Designing a minibinder for an archaeal RNA 2',3'-cyclic phosphodiesterase

Target sequence: MVRCFIAIEIPGECRQELISAQEKLKKAPGLRANFVEGGNFHLTLRFLGELSESQIRKIKEIASKIKLRRFKAHFGKVGVFPSASFVRVIWMSLEPSEEAKRLARRINDYLGTIDEKFKSHVTLARVKEVINQRALEKALESIHVPEKEFEIKEFKLKKSTLTPKGPVYEDICTFPLG

Starting binder sequence: MEEGIRKVLESLNGRDFKSDEEFNRTFISLLEEFLSKEELEKLKKSPYWKMSPLDLFDYLFDMYGNNVSFQ

Predicted structure:
Amino acid sequence: MVRCFIAIEIPGECRQELISAQEKLKKAPGLRANFVEGGNFHLTLRFLGELSESQIRKIKEIASKIKLRRFKAHFGKVGVFPSASFVRVIWMSLEPSEEAKRLARRINDYLGTIDEKFKSHVTLARVKEVINQRALEKALESIHVPEKEFEIKEFKLKKSTLTPKGPVYEDICTFPLG
Amino acid sequence: MEEGIRKVLESLNGRDFKSDEEFNRTFISLLEEFLSKEELEKLKKSPYWKMSPLDLFDYLFDMYGNNVSFQ
């Protein structure tokens, strides 16, 4: 059994913009967090759970039939979860969200579930402790959201392996967009 | 289990918490509310349940967080 998910991987040329945002957060005194590694930036379209090899083969066949255009995207804003006053996740939005939502919906149509509340977000950090809330707020405000537009050309089936240092992601298959 | 976890995360969204303890307690209570007994038993057998509420939250958010509106 292999833990799998379908995702858009952030293109290499845009990863450094996300790393720059993380560096601003790393400078906030009293913040302890697990920062997503640069090669792991992604937008999850669908989590699949634990799959057998035969289920993986079926997912590959289903995903290969998806026919959607490439689309342009850019980062929108830095956000938090659950709230600004109590932060557990720091994320960057991918805009326009409707294009990624359309892809996620197509995947879910084939897999038999409907995700009416999909949001396009890329996790930057998972917060463990905040000693200085004001410093975190200032660090968040200091993040420059890049205006750079980039093209989403593919989506991937990936596996997740939990290690003592956090999840390790590996590609199972890449599916081009038209 | 996906729908139950989505409801947990949506219930947390936008809420304020005075402490990590309050957040962790609320999160666990919501899991108990929105998961079926069978789903909860499956989750309790996972290694993440035995670690800490924060580690469990990170794991579930990693898997299901994109199904939550962050308006």

All structures and binding effects described here are computed, and none has been tested experimentally.

1. What do the binder replacements F17M and F70M do to the starting design? Predicted affinity stays about the same. M70 lies against the target's F81, W91 and H121 as phenylalanine did, while M17 keeps target F86 but loses P82. Both loop positions appear to tolerate a flexible nonpolar side chain. The starting design stays.

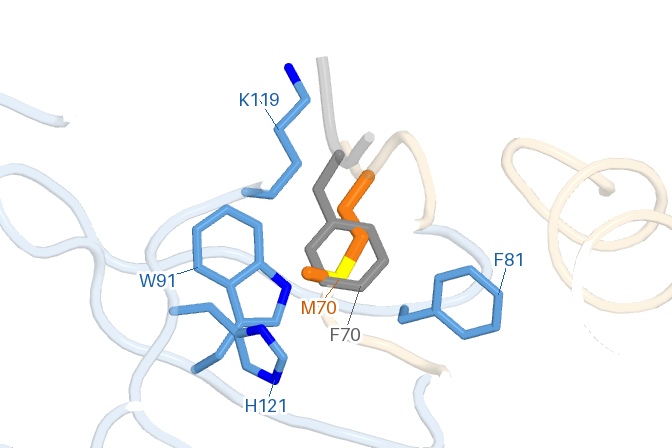
Binder F70M beside target F81, W91, K119 and H121, with the old side chain gray, the new one orange and target residues blue. Here and below, any dashes link polar atoms that lie close in one sampled model; a bond that most other predictions lack is treated as absent in the text.

2. How does the binder fare with L9T, R15M and D20S? It comes out behind in the prediction, so these are dropped. The smaller T9 hardly reaches target F81, and S20 gives up a salt bridge to target R88. Either loss could matter. M15 retains the hydrogen bond to target S83, which uses the binder's backbone.

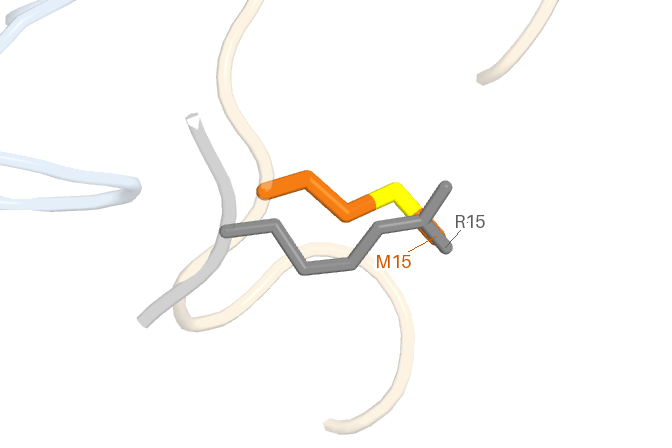
Binder R15M, with no target residue near enough to draw.

3. What follows from R15K, S19P and M63I? Predicted affinity falls sharply, and the starting design stands. K15 and I63 keep their predecessors' contacts, and P19 settles against target F86. Elsewhere, binder L12, F17 and D20 lose target F81, P82 and R88, respectively. Proline may distort its loop, but no single replacement can be blamed.

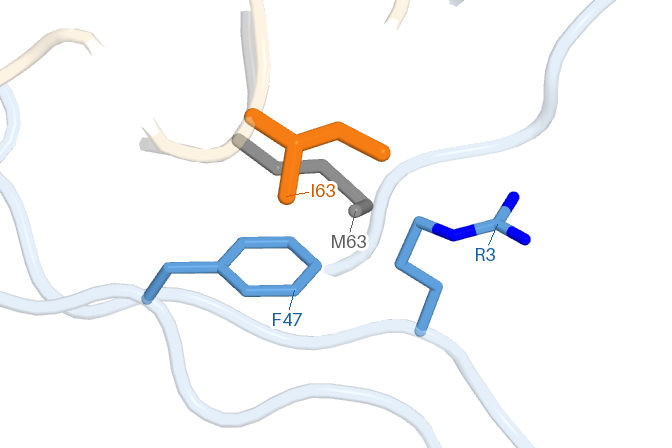
Binder M63I near target R3 and F47.

4. What happens with Y59E and F61W, both in the binder's fifth helix? The pair is expected to enhance affinity, giving a new best design so far. Where tyrosine rested against target R3, glutamate forms a salt bridge. Tryptophan keeps phenylalanine's contacts with target F81, V89 and H121 and adds a hydrogen bond to T123, something phenylalanine's ring cannot donate. Both gains are plausible contributors.

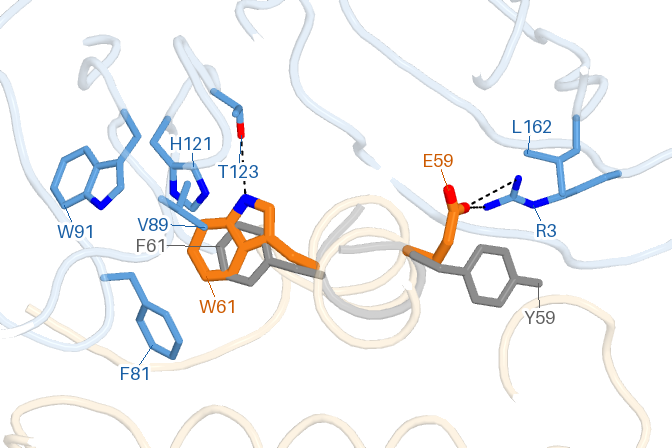
Binder F61W and Y59E among target R3, F81, V89, W91, H121, T123 and L162.

5. Do Y48L and S69T alter the best design so far? The prediction hardly moves, and neither is kept. L48, in the fourth helix, largely loses tyrosine's contact with target L162, while T69 only grazes target K117 and K119. Neither position seems decisive.

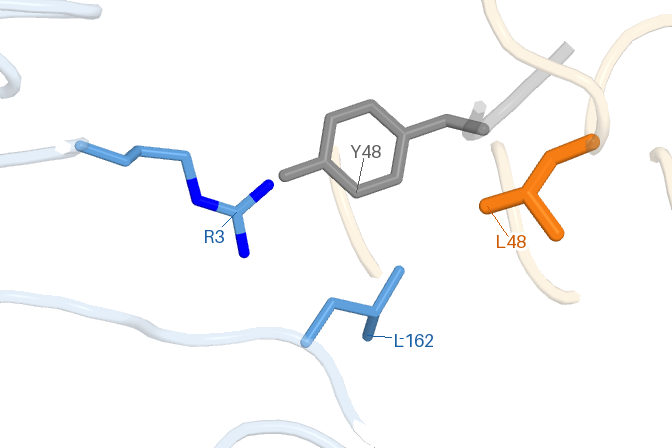
Binder Y48L near target R3 and L162.

6. Where do L9K and M63D leave the binder? They are expected to reduce affinity and are discarded. D63 adds a salt bridge to target R3 and still meets F47. However, K9 puts a charged side chain against the nonpolar target F81, and binder N66 loses its contact with target F118 and a backbone hydrogen bond to K119. These costs may outweigh the new bridge.

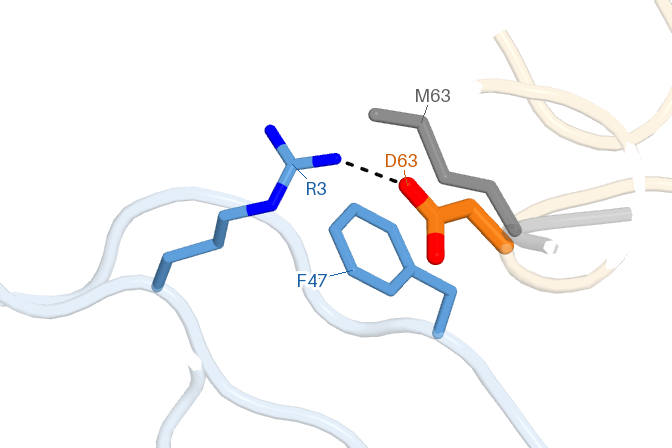
Binder M63D beside target R3 and F47.

7. What is the effect of D55E and D62S? Predicted affinity is essentially unchanged, so the step 4 design stays. E55 preserves the salt bridge to target K128. S62 gives up aspartate's salt bridge to target R126 and hydrogen bond to Y169, suggesting that these are dispensable or offset by shifts elsewhere.

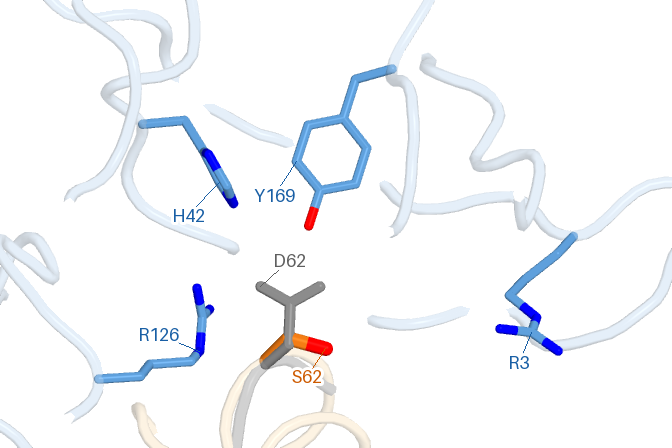
Binder D62S near target R3, H42, R126 and Y169.

8. How do F57Y and E59R compare with the best design so far? They come out far behind in the prediction and are set aside. R59 loses the bridge to target R3 and brings a positive charge close to target R126, probably causing repulsion. The more polar Y57 trades target V89 for P82, and binder L9 and L12 lose target F81, so disturbed packing may share the blame.

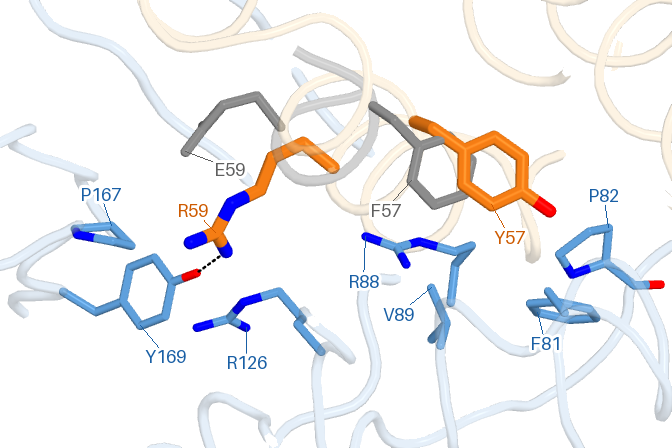
Binder F57Y and E59R among target F81, P82, R88, V89, R126, P167 and Y169.

9. What comes of R6K and M63N? Predicted affinity rises, and both are carried forward. K6, in the first helix, keeps a salt bridge to target D115 while avoiding arginine's closeness to the positive target K117. N63 stays against target F47 and adds a hydrogen bond to R3. Less repulsion or the new bond could explain the gain.

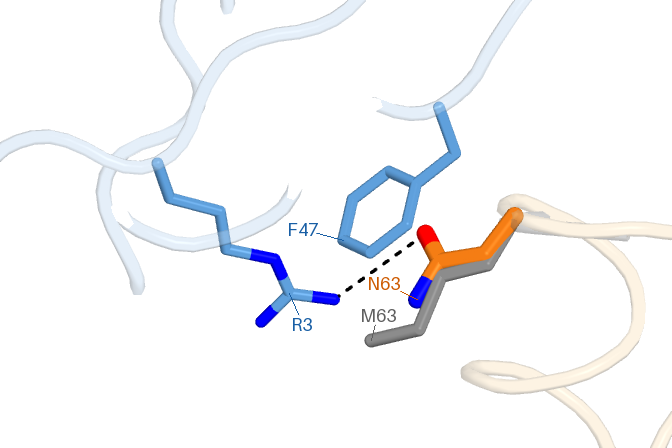
Binder M63N beside target R3 and F47.

10. What about N13S, D20N and V68I? This trio comes out ahead in the prediction and joins the best design so far. D20, which by now has little contact with the target, becomes an asparagine that hydrogen-bonds to the backbone of target K128. S13 still meets target F81, and I68 only brushes the surface. Binder N66 and F70 also regain contacts with target H121 and W91, respectively, so the credit cannot be assigned.

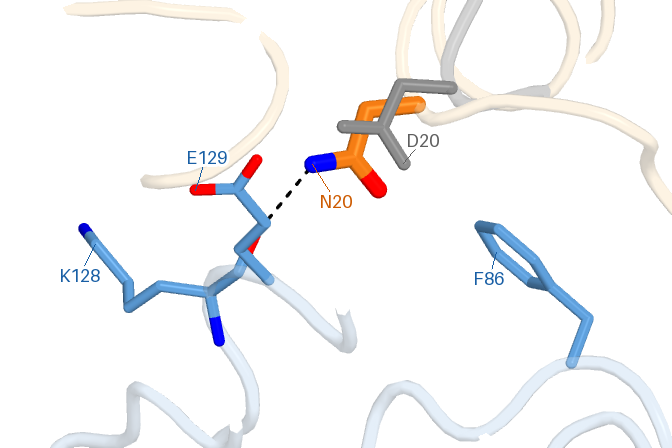
Binder D20N near target F86, K128 and E129.

11. How does the binder respond to W61F, N66F and N67F? Predicted affinity falls, and none is kept. F61 loses target W91 and the hydrogen bond to T123. The loop asparagines' side chains had bonded to the backbone of target T44, K117, K119 and H121. Phenylalanines cannot do this, and their new packing apparently fails to compensate.

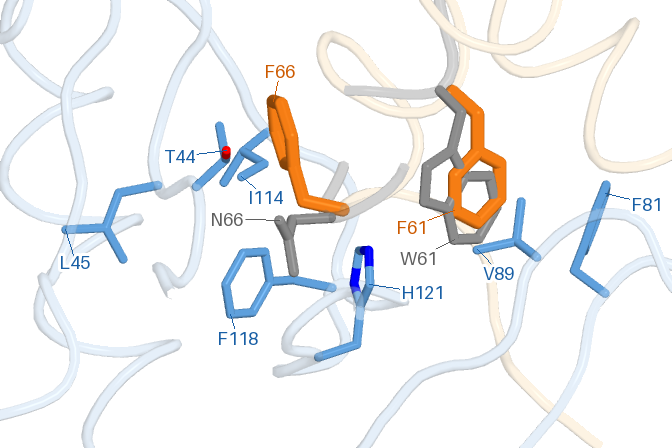
Binder N66F and W61F among target T44, L45, F81, V89, I114, F118 and H121.

12. What do E10D and W61L bring? They are expected to reduce affinity greatly and are dropped. The shorter D10 loses a salt bridge to target K117. L61 keeps target F81 and V89 but loses W91, H121 and T123, suggesting that leucine underfills this site.

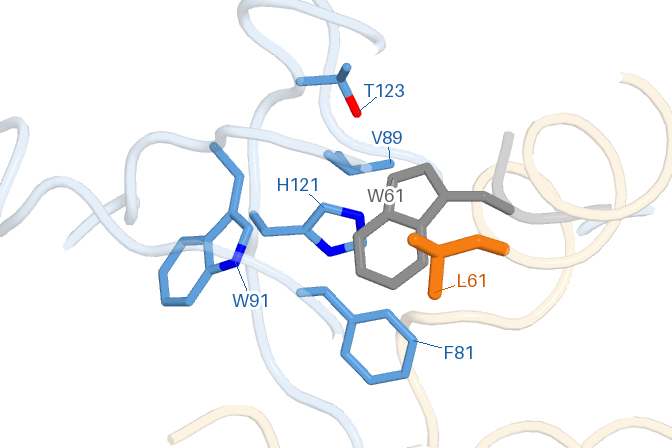
Binder W61L with target F81, V89, W91, H121 and T123.

13. What if W61F is paired with I68V? The design comes out behind in the prediction, so W61 and I68 remain. F61 loses the same three target partners as leucine did, whereas position 68 makes little contact either way. Tryptophan's removal is the likelier cause, though it is never tested alone.

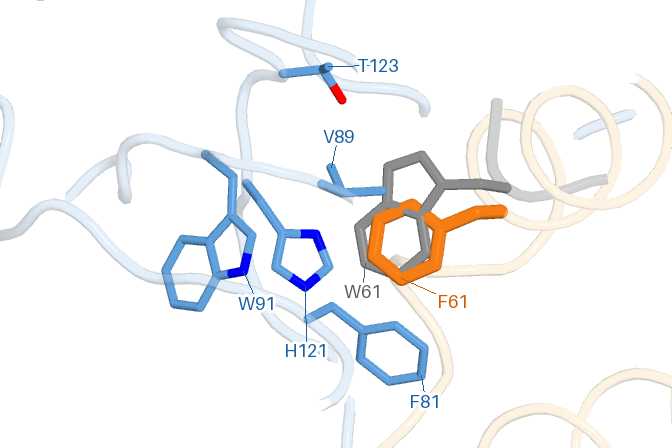
Binder W61F with target F81, V89, W91, H121 and T123.

14. How do S13R and S19M turn out? Predicted affinity declines, and both are discarded. R13 still lies against target F81 and M19 only skims target F86, so their own contacts do not explain the result. Small losses elsewhere, including binder F17's contact with target P82, may contribute.

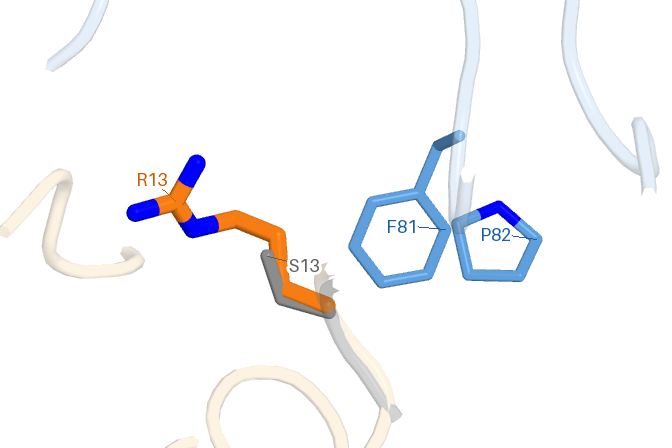
Binder S13R beside target F81 and P82.

15. What results from F17Y and Y48E? The design is about level in the prediction, and neither is adopted. Y17 keeps target P82 and F86. E48 stays against target L162 and adds a salt bridge to R3, perhaps redundant because binder E59 already pairs with it.

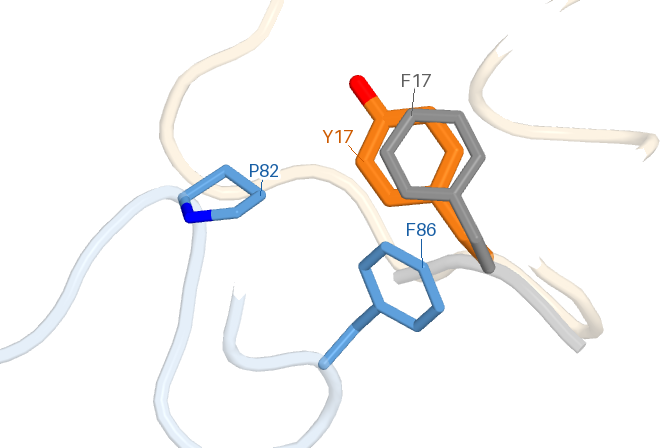
Binder F17Y beside target P82 and F86.

The overall best is the step 10 design, which carries R6K, N13S, D20N, Y59E, F61W, M63N and V68I. It comes out far ahead of the start in the prediction, with a confidently modeled interface.

Final binder sequence: MEEGIKKVLESLSGRDFKSNEEFNRTFISLLEEFLSKEELEKLKKSPYWKMSPLDLFDELWDNYGNNISFQ

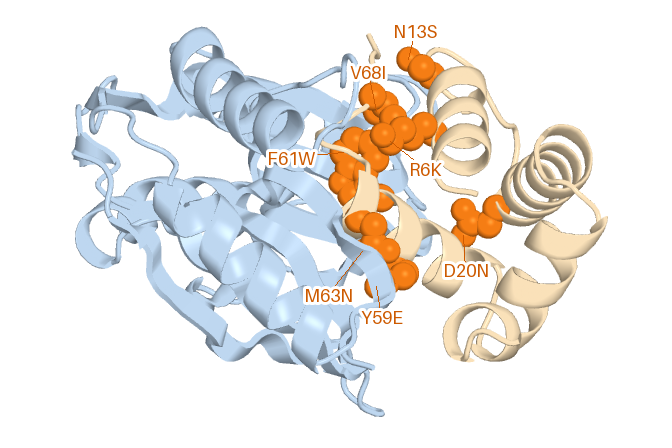
The final complex, with the target pale blue, the binder pale orange and side chains that differ from the start as orange spheres.

The predictions favor nonpolar cover for the target's F81, P82, F86, V89 and W91, supplied by binder L12, F17, F23, F57, W61 and F70. Tryptophan is preferred at 61, where it also hydrogen-bonds to target T123, while 17 and 70 tolerate methionine. Around this core, they favor glutamate at binder 59 facing target R3, an acid at 10 long enough to reach target K117, and asparagines at 20, 66 and 67 that bond to the target's backbone. Binder K6 and N63 also feature in the best design, though their exact partners vary between models.

Because replacements come in groups, the cautions are inferences. The predictions argue against a smaller side chain at binder 61, a positive charge at 59, aromatic rings at 66 and 67, and polar or charged residues at 9.